# Reading a minibinder's interface with a Sarcina AP2 domain-containing protein

The surface this binder covers has two parts: a stretch of β-sheet and, beside it, a helix bearing both hydrophobic and charged side chains. It belongs to an AP2 domain-containing protein from an unclassified Sarcina. The binder is a helical miniprotein of 91 residues.

Target sequence: MTAKELQKYFKDHLVPSRLYNMKGGHHKNRICLGWDKNRQEWEVYYSEGKAKIGLMQFDNESEACQRMKEEVSTVMELIYGLKIVS

Starting binder: GSLREIREMIIRILEMLLNAGPLSPNMERAIRKLRREVRTGEEDLETIRKFVMKLMFIVARVVQNASDTSRRTIVRSFREAYRMLKKLLKQ

Predicted structure:
């Protein structure tokens, strides 16, 4: 699974864009998928301003995307009572 | 009132998260910081809404590695707080 495929998956399931970001960086409050060019690693984290809370690092895109999918799916369950089942 | 009830629920959920098992230091600090902010924050609708939204992201992260029982308990408690907030936002 690639980041492009994951973004399509979120759009197809009507996930509000304000809940996530696929380009990393710093955001007010979002679950983020990013690439760390210095360490050559994928990152999944909750961005709260400049803080990367609960930062996880992955060697490959597919593992990072799977974790990102699971966390965003959990948010959808929390807010809307919806399970996003793969 | 209902805002006070939601604030108290937020604090209980944060306590459940701190007691649910091992947390990274970064996550534990984030949870303790939010708990402090909730304890000292204003009890108005927008402030409580912001706290619930921050709690949502923390819950989503923490429950990924929680036991099934802890996950269900924490998720149920969060959804109740969120339901109460949504009711107030509809007034």

Every structure and outcome here reflects a computed view of the interface, and none is a laboratory measurement. All mutations are in the binder, and each mutant is compared with the reference, the best design so far, initially the starting binder.

## F57A

What happens when F57, on binder helix 3, is trimmed to alanine? Predicted affinity is far lower. The phenyl ring lies against target N29, R30, I31, Y46 and V75, spanning sheet and helix. A methyl group presumably cannot fill that space, and the mutant has no reliable placement on the target.

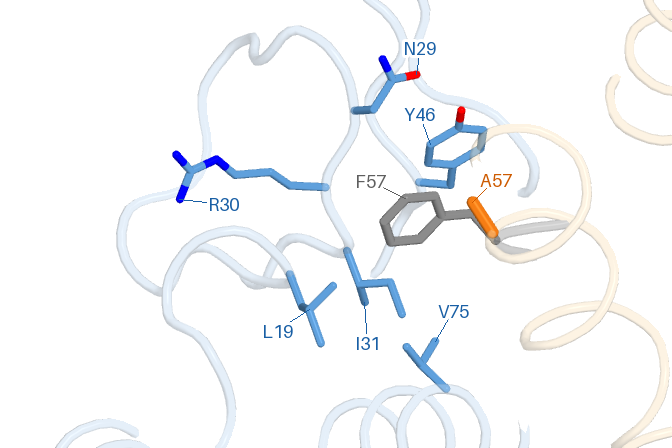
F57A laid onto the earlier pose, with the old side chain gray, the new one orange and target residues, including I31, Y46 and V75, blue. The close-ups each come from a single predicted structure, whose polar contacts are dashed; the text follows the consensus of the predictions, so the two can differ.

## F57I

How does isoleucine fare at the same position? F57I ranks far worse, and no dependable binding pose emerges. Isoleucine is hydrophobic, but short and branched, which suggests that the site around target I31 and Y46 needs the reach or flatness of a ring.

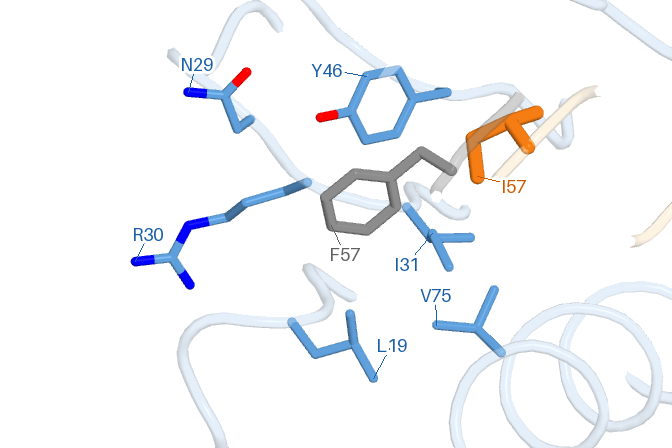
F57I beside target N29, R30, I31, Y46 and V75.

## R79H

What does histidine do in place of R79, on helix 4? It is expected to hurt. Arginine rests against target L78; histidine keeps that contact and adds a hydrogen bond to the backbone of target E77. These contacts do not explain the decline.

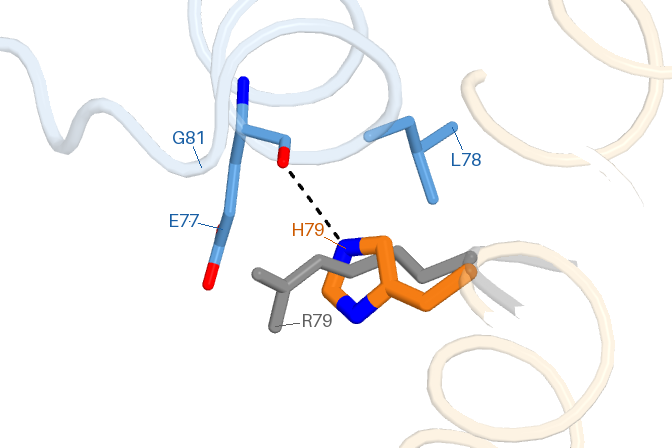
R79H with target E77, L78 and G81.

## F57M+F78L+R79F

What if F57M is combined with F78L and R79F? The mutant comes out far behind in the prediction, with no trustworthy pose. Flexible methionine replaces the ring between sheet and helix, while binder positions 78 and 79, both against target L78, change shape. Losing F57 is a plausible cause, but the three effects cannot be separated.

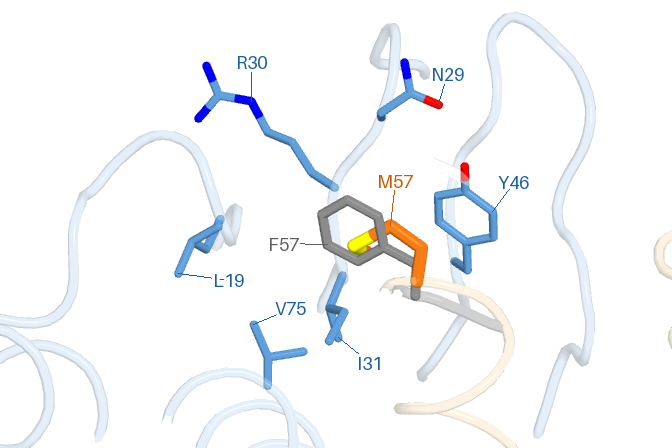
F57M laid onto the earlier pose, near target I31, Y46 and V75.

## A60L+R61L+Y82R

How do A60L and R61L on helix 3 work with Y82R on helix 4? Together they are predicted to diminish binding greatly. In the reference, A60 touches target T74, Y82 touches target I79, and R61 forms a salt bridge with target E71 and a hydrogen bond to the backbone of target G54. The mutant cannot be placed with confidence. Crowding, lost polar bonds and a charge beside a hydrophobic residue could each contribute.

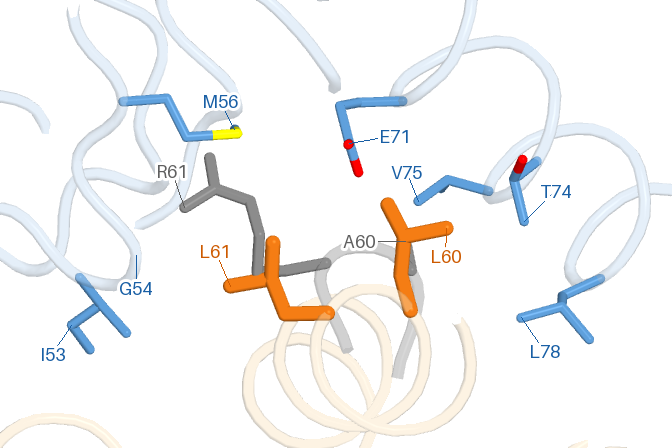
R61L and A60L among target G54, M56, E71 and T74.

## V75I

Does one extra carbon, V75I on helix 4, matter? Predicted affinity is higher, and this mutant becomes the reference. Valine reaches only target L78, whereas isoleucine also touches target E77. It probably covers more of the target helix while keeping valine's branched shape.

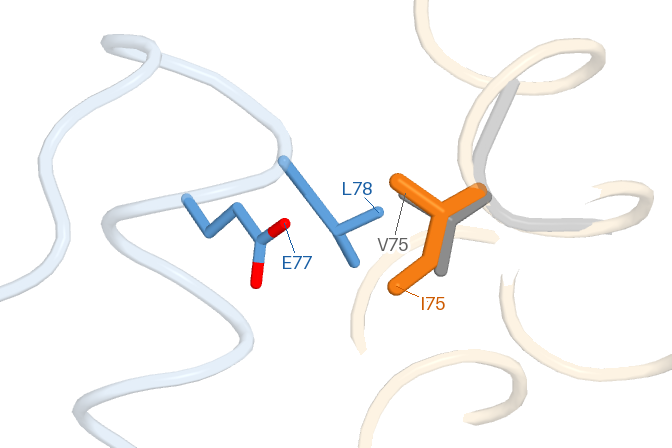
V75I next to target E77 and L78.

## E5D+F78Y+R79Q

What follows from E5D, F78Y and R79Q together? The ranking is essentially unchanged, so the reference stays. Binder position 5, on helix 1, has no lasting target contact either way. Y78 meets target L78 as phenylalanine does, and Q79 preserves both arginine's contact with L78 and its hydrogen bond to the backbone of target E77. Binder R61 gains contacts with target Y45 and R67, without evident net benefit.

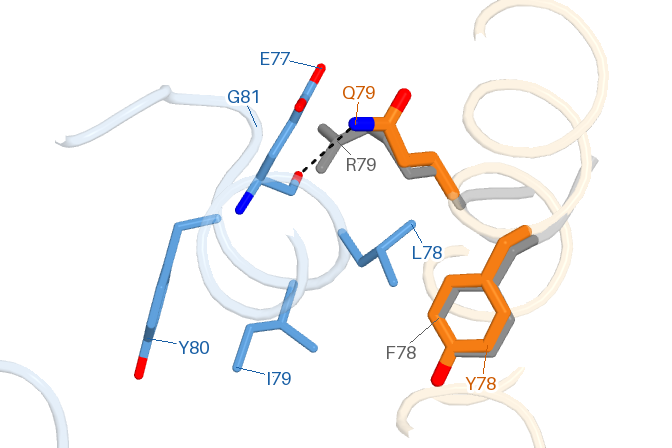
R79Q and F78Y with target E77, L78 and I79.

## N26Q+A30E+V38T

How does helix 2 respond to N26Q, A30E and V38T? The trio comes out ahead in the prediction and is carried forward. N26 touches target I53 and hydrogen-bonds to the backbone of target G54, while Q26 simply rests against G54. E30 keeps alanine's contact with I53, binder M27 loses its own, and position 38 has no steady partner before or after. The contacts offer no clear explanation, and no single mutation can take the credit.

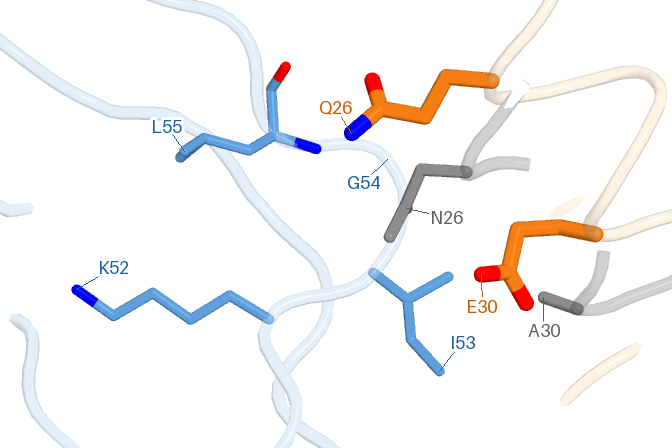
N26Q and A30E along target K52, I53, G54 and L55.

## I75W

What happens when I75 grows into tryptophan? I75W ranks far worse. The indole adds target T74 to the existing contacts with E77 and L78, but binder Q64 loses its hold on target E70, and binder R71 loses its salt bridge to E77. The bulky ring seems to gain surface at its neighbours' expense.

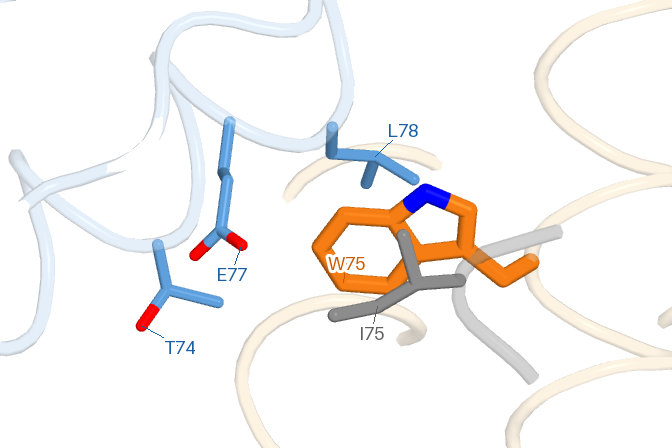
I75W beside target T74, E77 and L78.

## Q64L

What does leucine do in place of Q64, on helix 3? Predicted affinity is much lower, and the pose becomes uncertain. Glutamine hydrogen-bonds to target T74 and to the backbone of target E70. Leucine is similar in size but can form neither bond, so the amide is probably what counts.

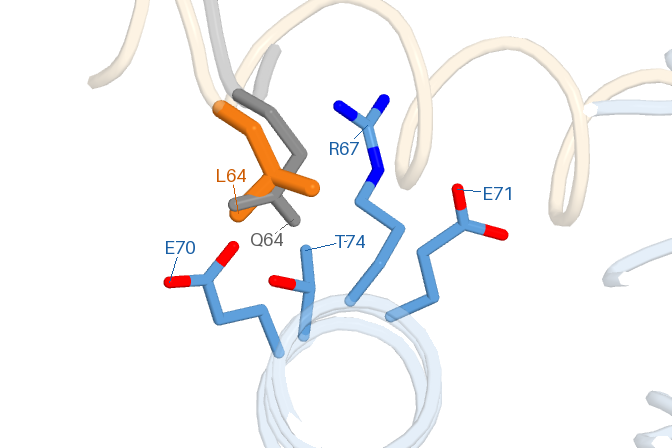
Q64L with target R67, E70, E71 and T74.

## F57D

How is a negative charge received at position 57? F57D is expected to hurt badly. In this reference, the ring sits against target I31, Y46 and I53. The mutant docks differently, with aspartate forming a salt bridge to target R18, likely because the original hydrophobic site is a poor home for a carboxylate.

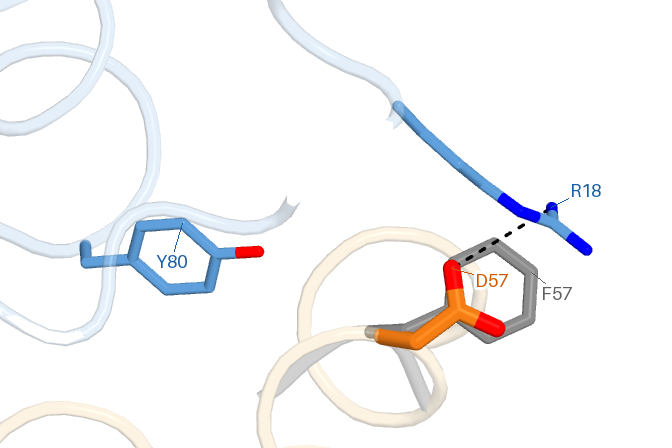
F57D with target R18 and Y80, the old binder laid onto the new pose.

## F57L

And what about leucine there? F57L comes out far behind in the prediction, without a convincing pose. Although hydrophobic and fairly large, leucine apparently cannot reproduce the flat ring's fit against target I31, Y46 and I53.

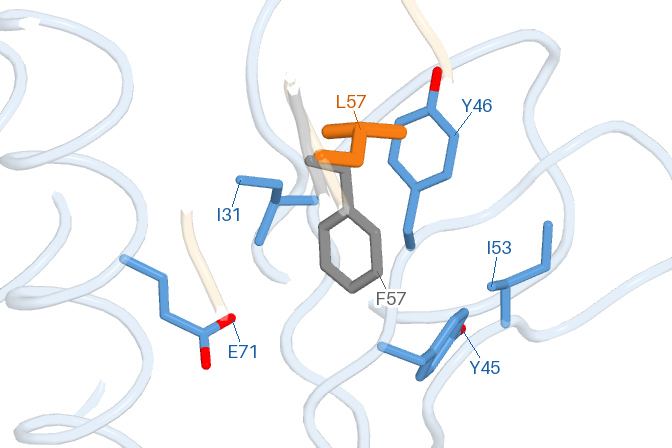
F57L laid onto the earlier pose, near target I31, Y46 and I53.

## R71Q

What is the effect of R71Q, on helix 4? It is predicted to diminish binding sharply. Arginine's salt bridge with target E77 disappears, and glutamine finds no steady partner. Binder Q64 also loses its hydrogen bonds to target E70 and T74, suggesting that the charge pair helps seat this whole edge of the interface.

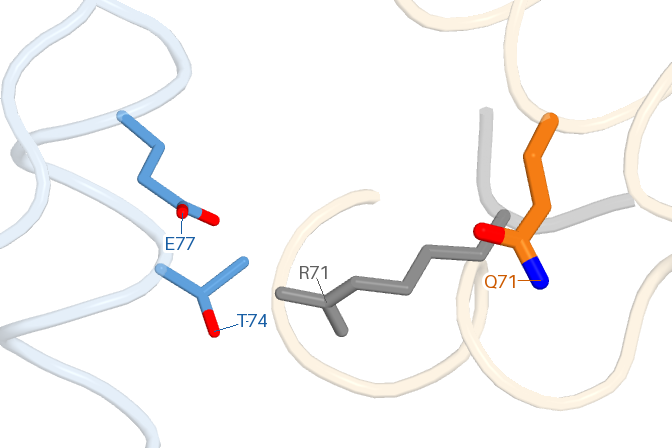
R71Q near target T74 and E77.

## N65D

What if N65, on helix 3, becomes aspartate? N65D is predicted to boost binding and joins the reference. Asparagine makes no persistent target contact, whereas aspartate forms a salt bridge with target R67. The two side chains have nearly the same shape, so the complementary charge is the likely reason.

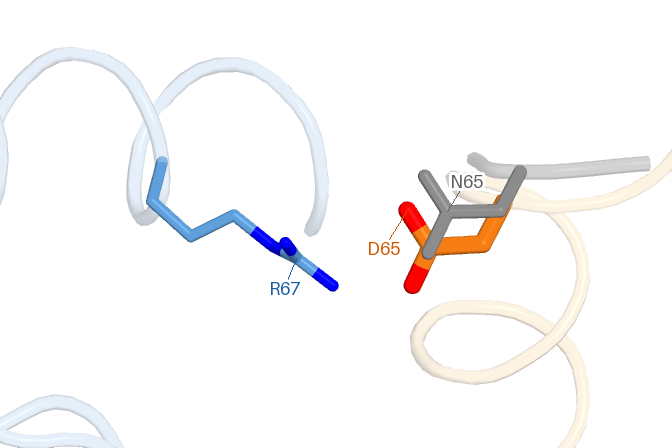
N65D with target R67.

## K50R+A66I+K90A

What comes of K50R on helix 3, A66I in a loop and K90A on helix 4? Predicted affinity stays about level, and the mutations are not kept. None of these positions holds a steady target contact before or after, which fits the outcome.

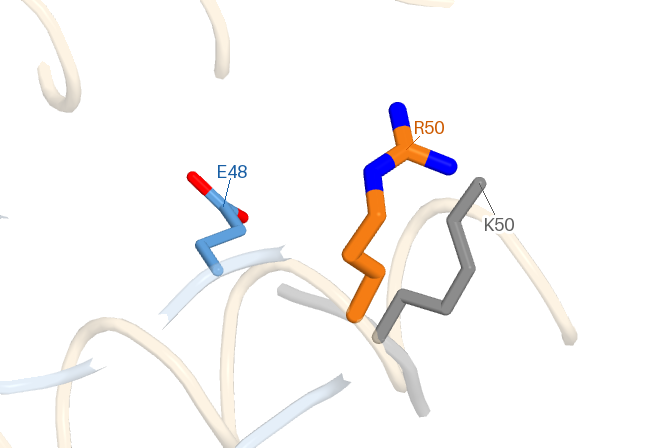
K50R with target E48.

## F57A in the current reference

How does F57A fare alongside the mutations gathered so far? It ranks worse, though the gap is smaller than in the starting binder. The ring's packing against target N29, R30, I31, Y46 and V75 gives way to a different pose, in which alanine only grazes target Y46, I53, G54 and E71. The rest of the interface apparently cannot make up for the ring.

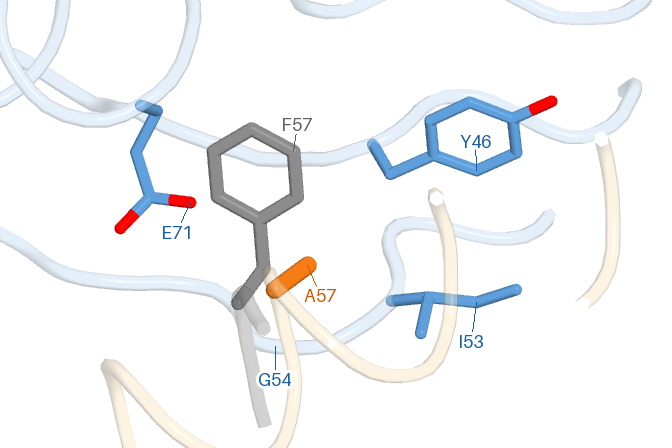
F57A with target Y46, I53, G54 and E71, the old binder laid onto the new pose.

## M56N+F57Q+Y82L

What do M56N, F57Q and Y82L do together? Predicted affinity is lower, and the pose changes. Binder M56 lies against target V75, L78 and I79; asparagine instead hydrogen-bonds to target E71 and touches T74 and V75. Q57 meets target Y45, Y46 and G54, losing most of the ring's partners, and binder position 82 moves from target I79 to L78. Poorer hydrophobic coverage may be responsible, though no mutation is tested alone.

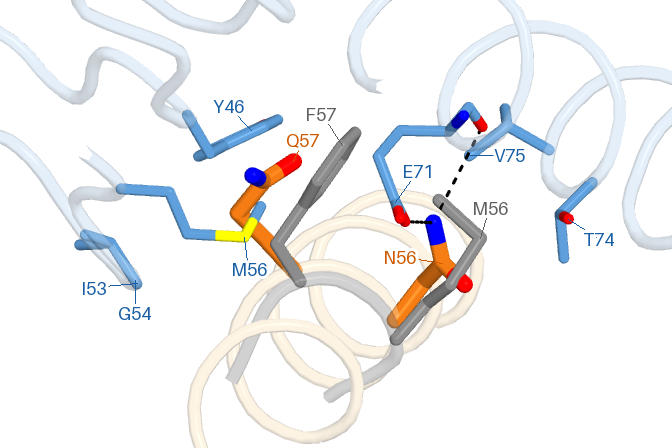
F57Q and M56N with target Y46, G54, E71, T74 and V75, the old binder laid onto the new pose.

## R79Q

What does R79Q do by itself? It ranks about the same and is not adopted. Arginine hydrogen-bonds to the backbones of target E77 and L78; glutamine keeps the first bond and still leans on L78. A positive charge seems unnecessary here, although histidine's result shows that not every polar side chain serves.

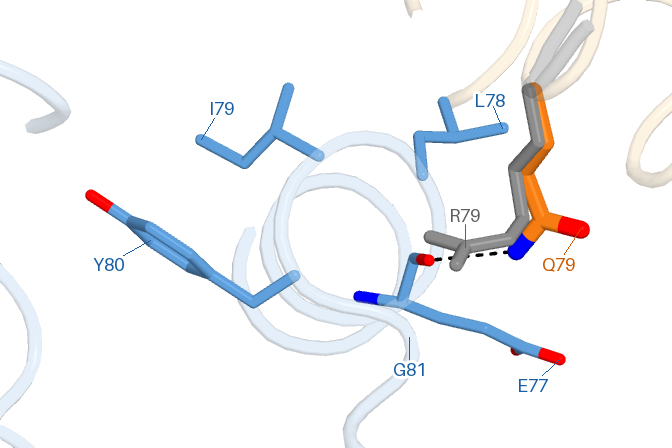
R79Q beside target E77, L78 and I79.

## The resulting design and what the target favors

The best design carries N26Q+A30E+V38T+N65D+V75I. It ranks far better than the starting binder, and its interface is predicted with confidence.

Final sequence: GSLREIREMIIRILEMLLNAGPLSPQMEREIRKLRRETRTGEEDLETIRKFVMKLMFIVARVVQDASDTSRRTIIRSFREAYRMLKKLLKQ

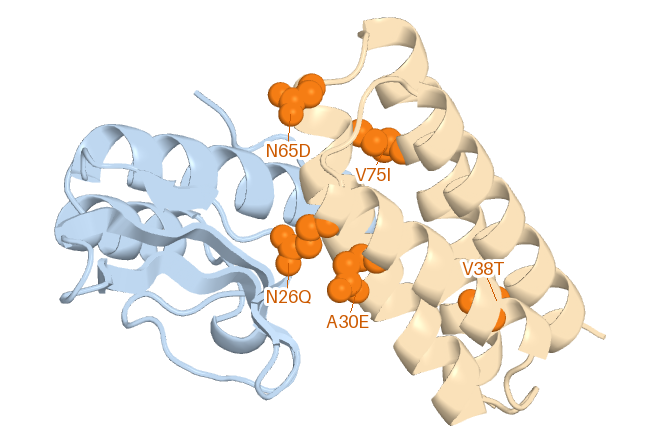
The whole final complex, with the target pale blue, the binder pale orange and side chains that differ from the start as orange spheres.

The predictions favor phenylalanine at binder position 57, between the target's sheet and helix; every replacement tried ranks worse. Nearby, binder M56, V59, F78 and Y82 cover target L78 and I79, a patch that appears to suit hydrophobic and aromatic side chains. At binder position 75, isoleucine does better than valine and far better than tryptophan.

Around this core, the predictions favor matched polar partners: binder Q64 for target T74, binder R71 for target E77, and binder D65 for target R67. Binder R61 and K54 pair with target E71 and E48, though neither is tested alone. The helix 2 mutations are favored as a set, and binder position 79 accepts arginine or glutamine.

What the predictions discourage is giving up the ring at binder position 57, crowding position 75, putting histidine at 79, or removing the hydrogen-bonding amide at 64 or the positive charge at 71.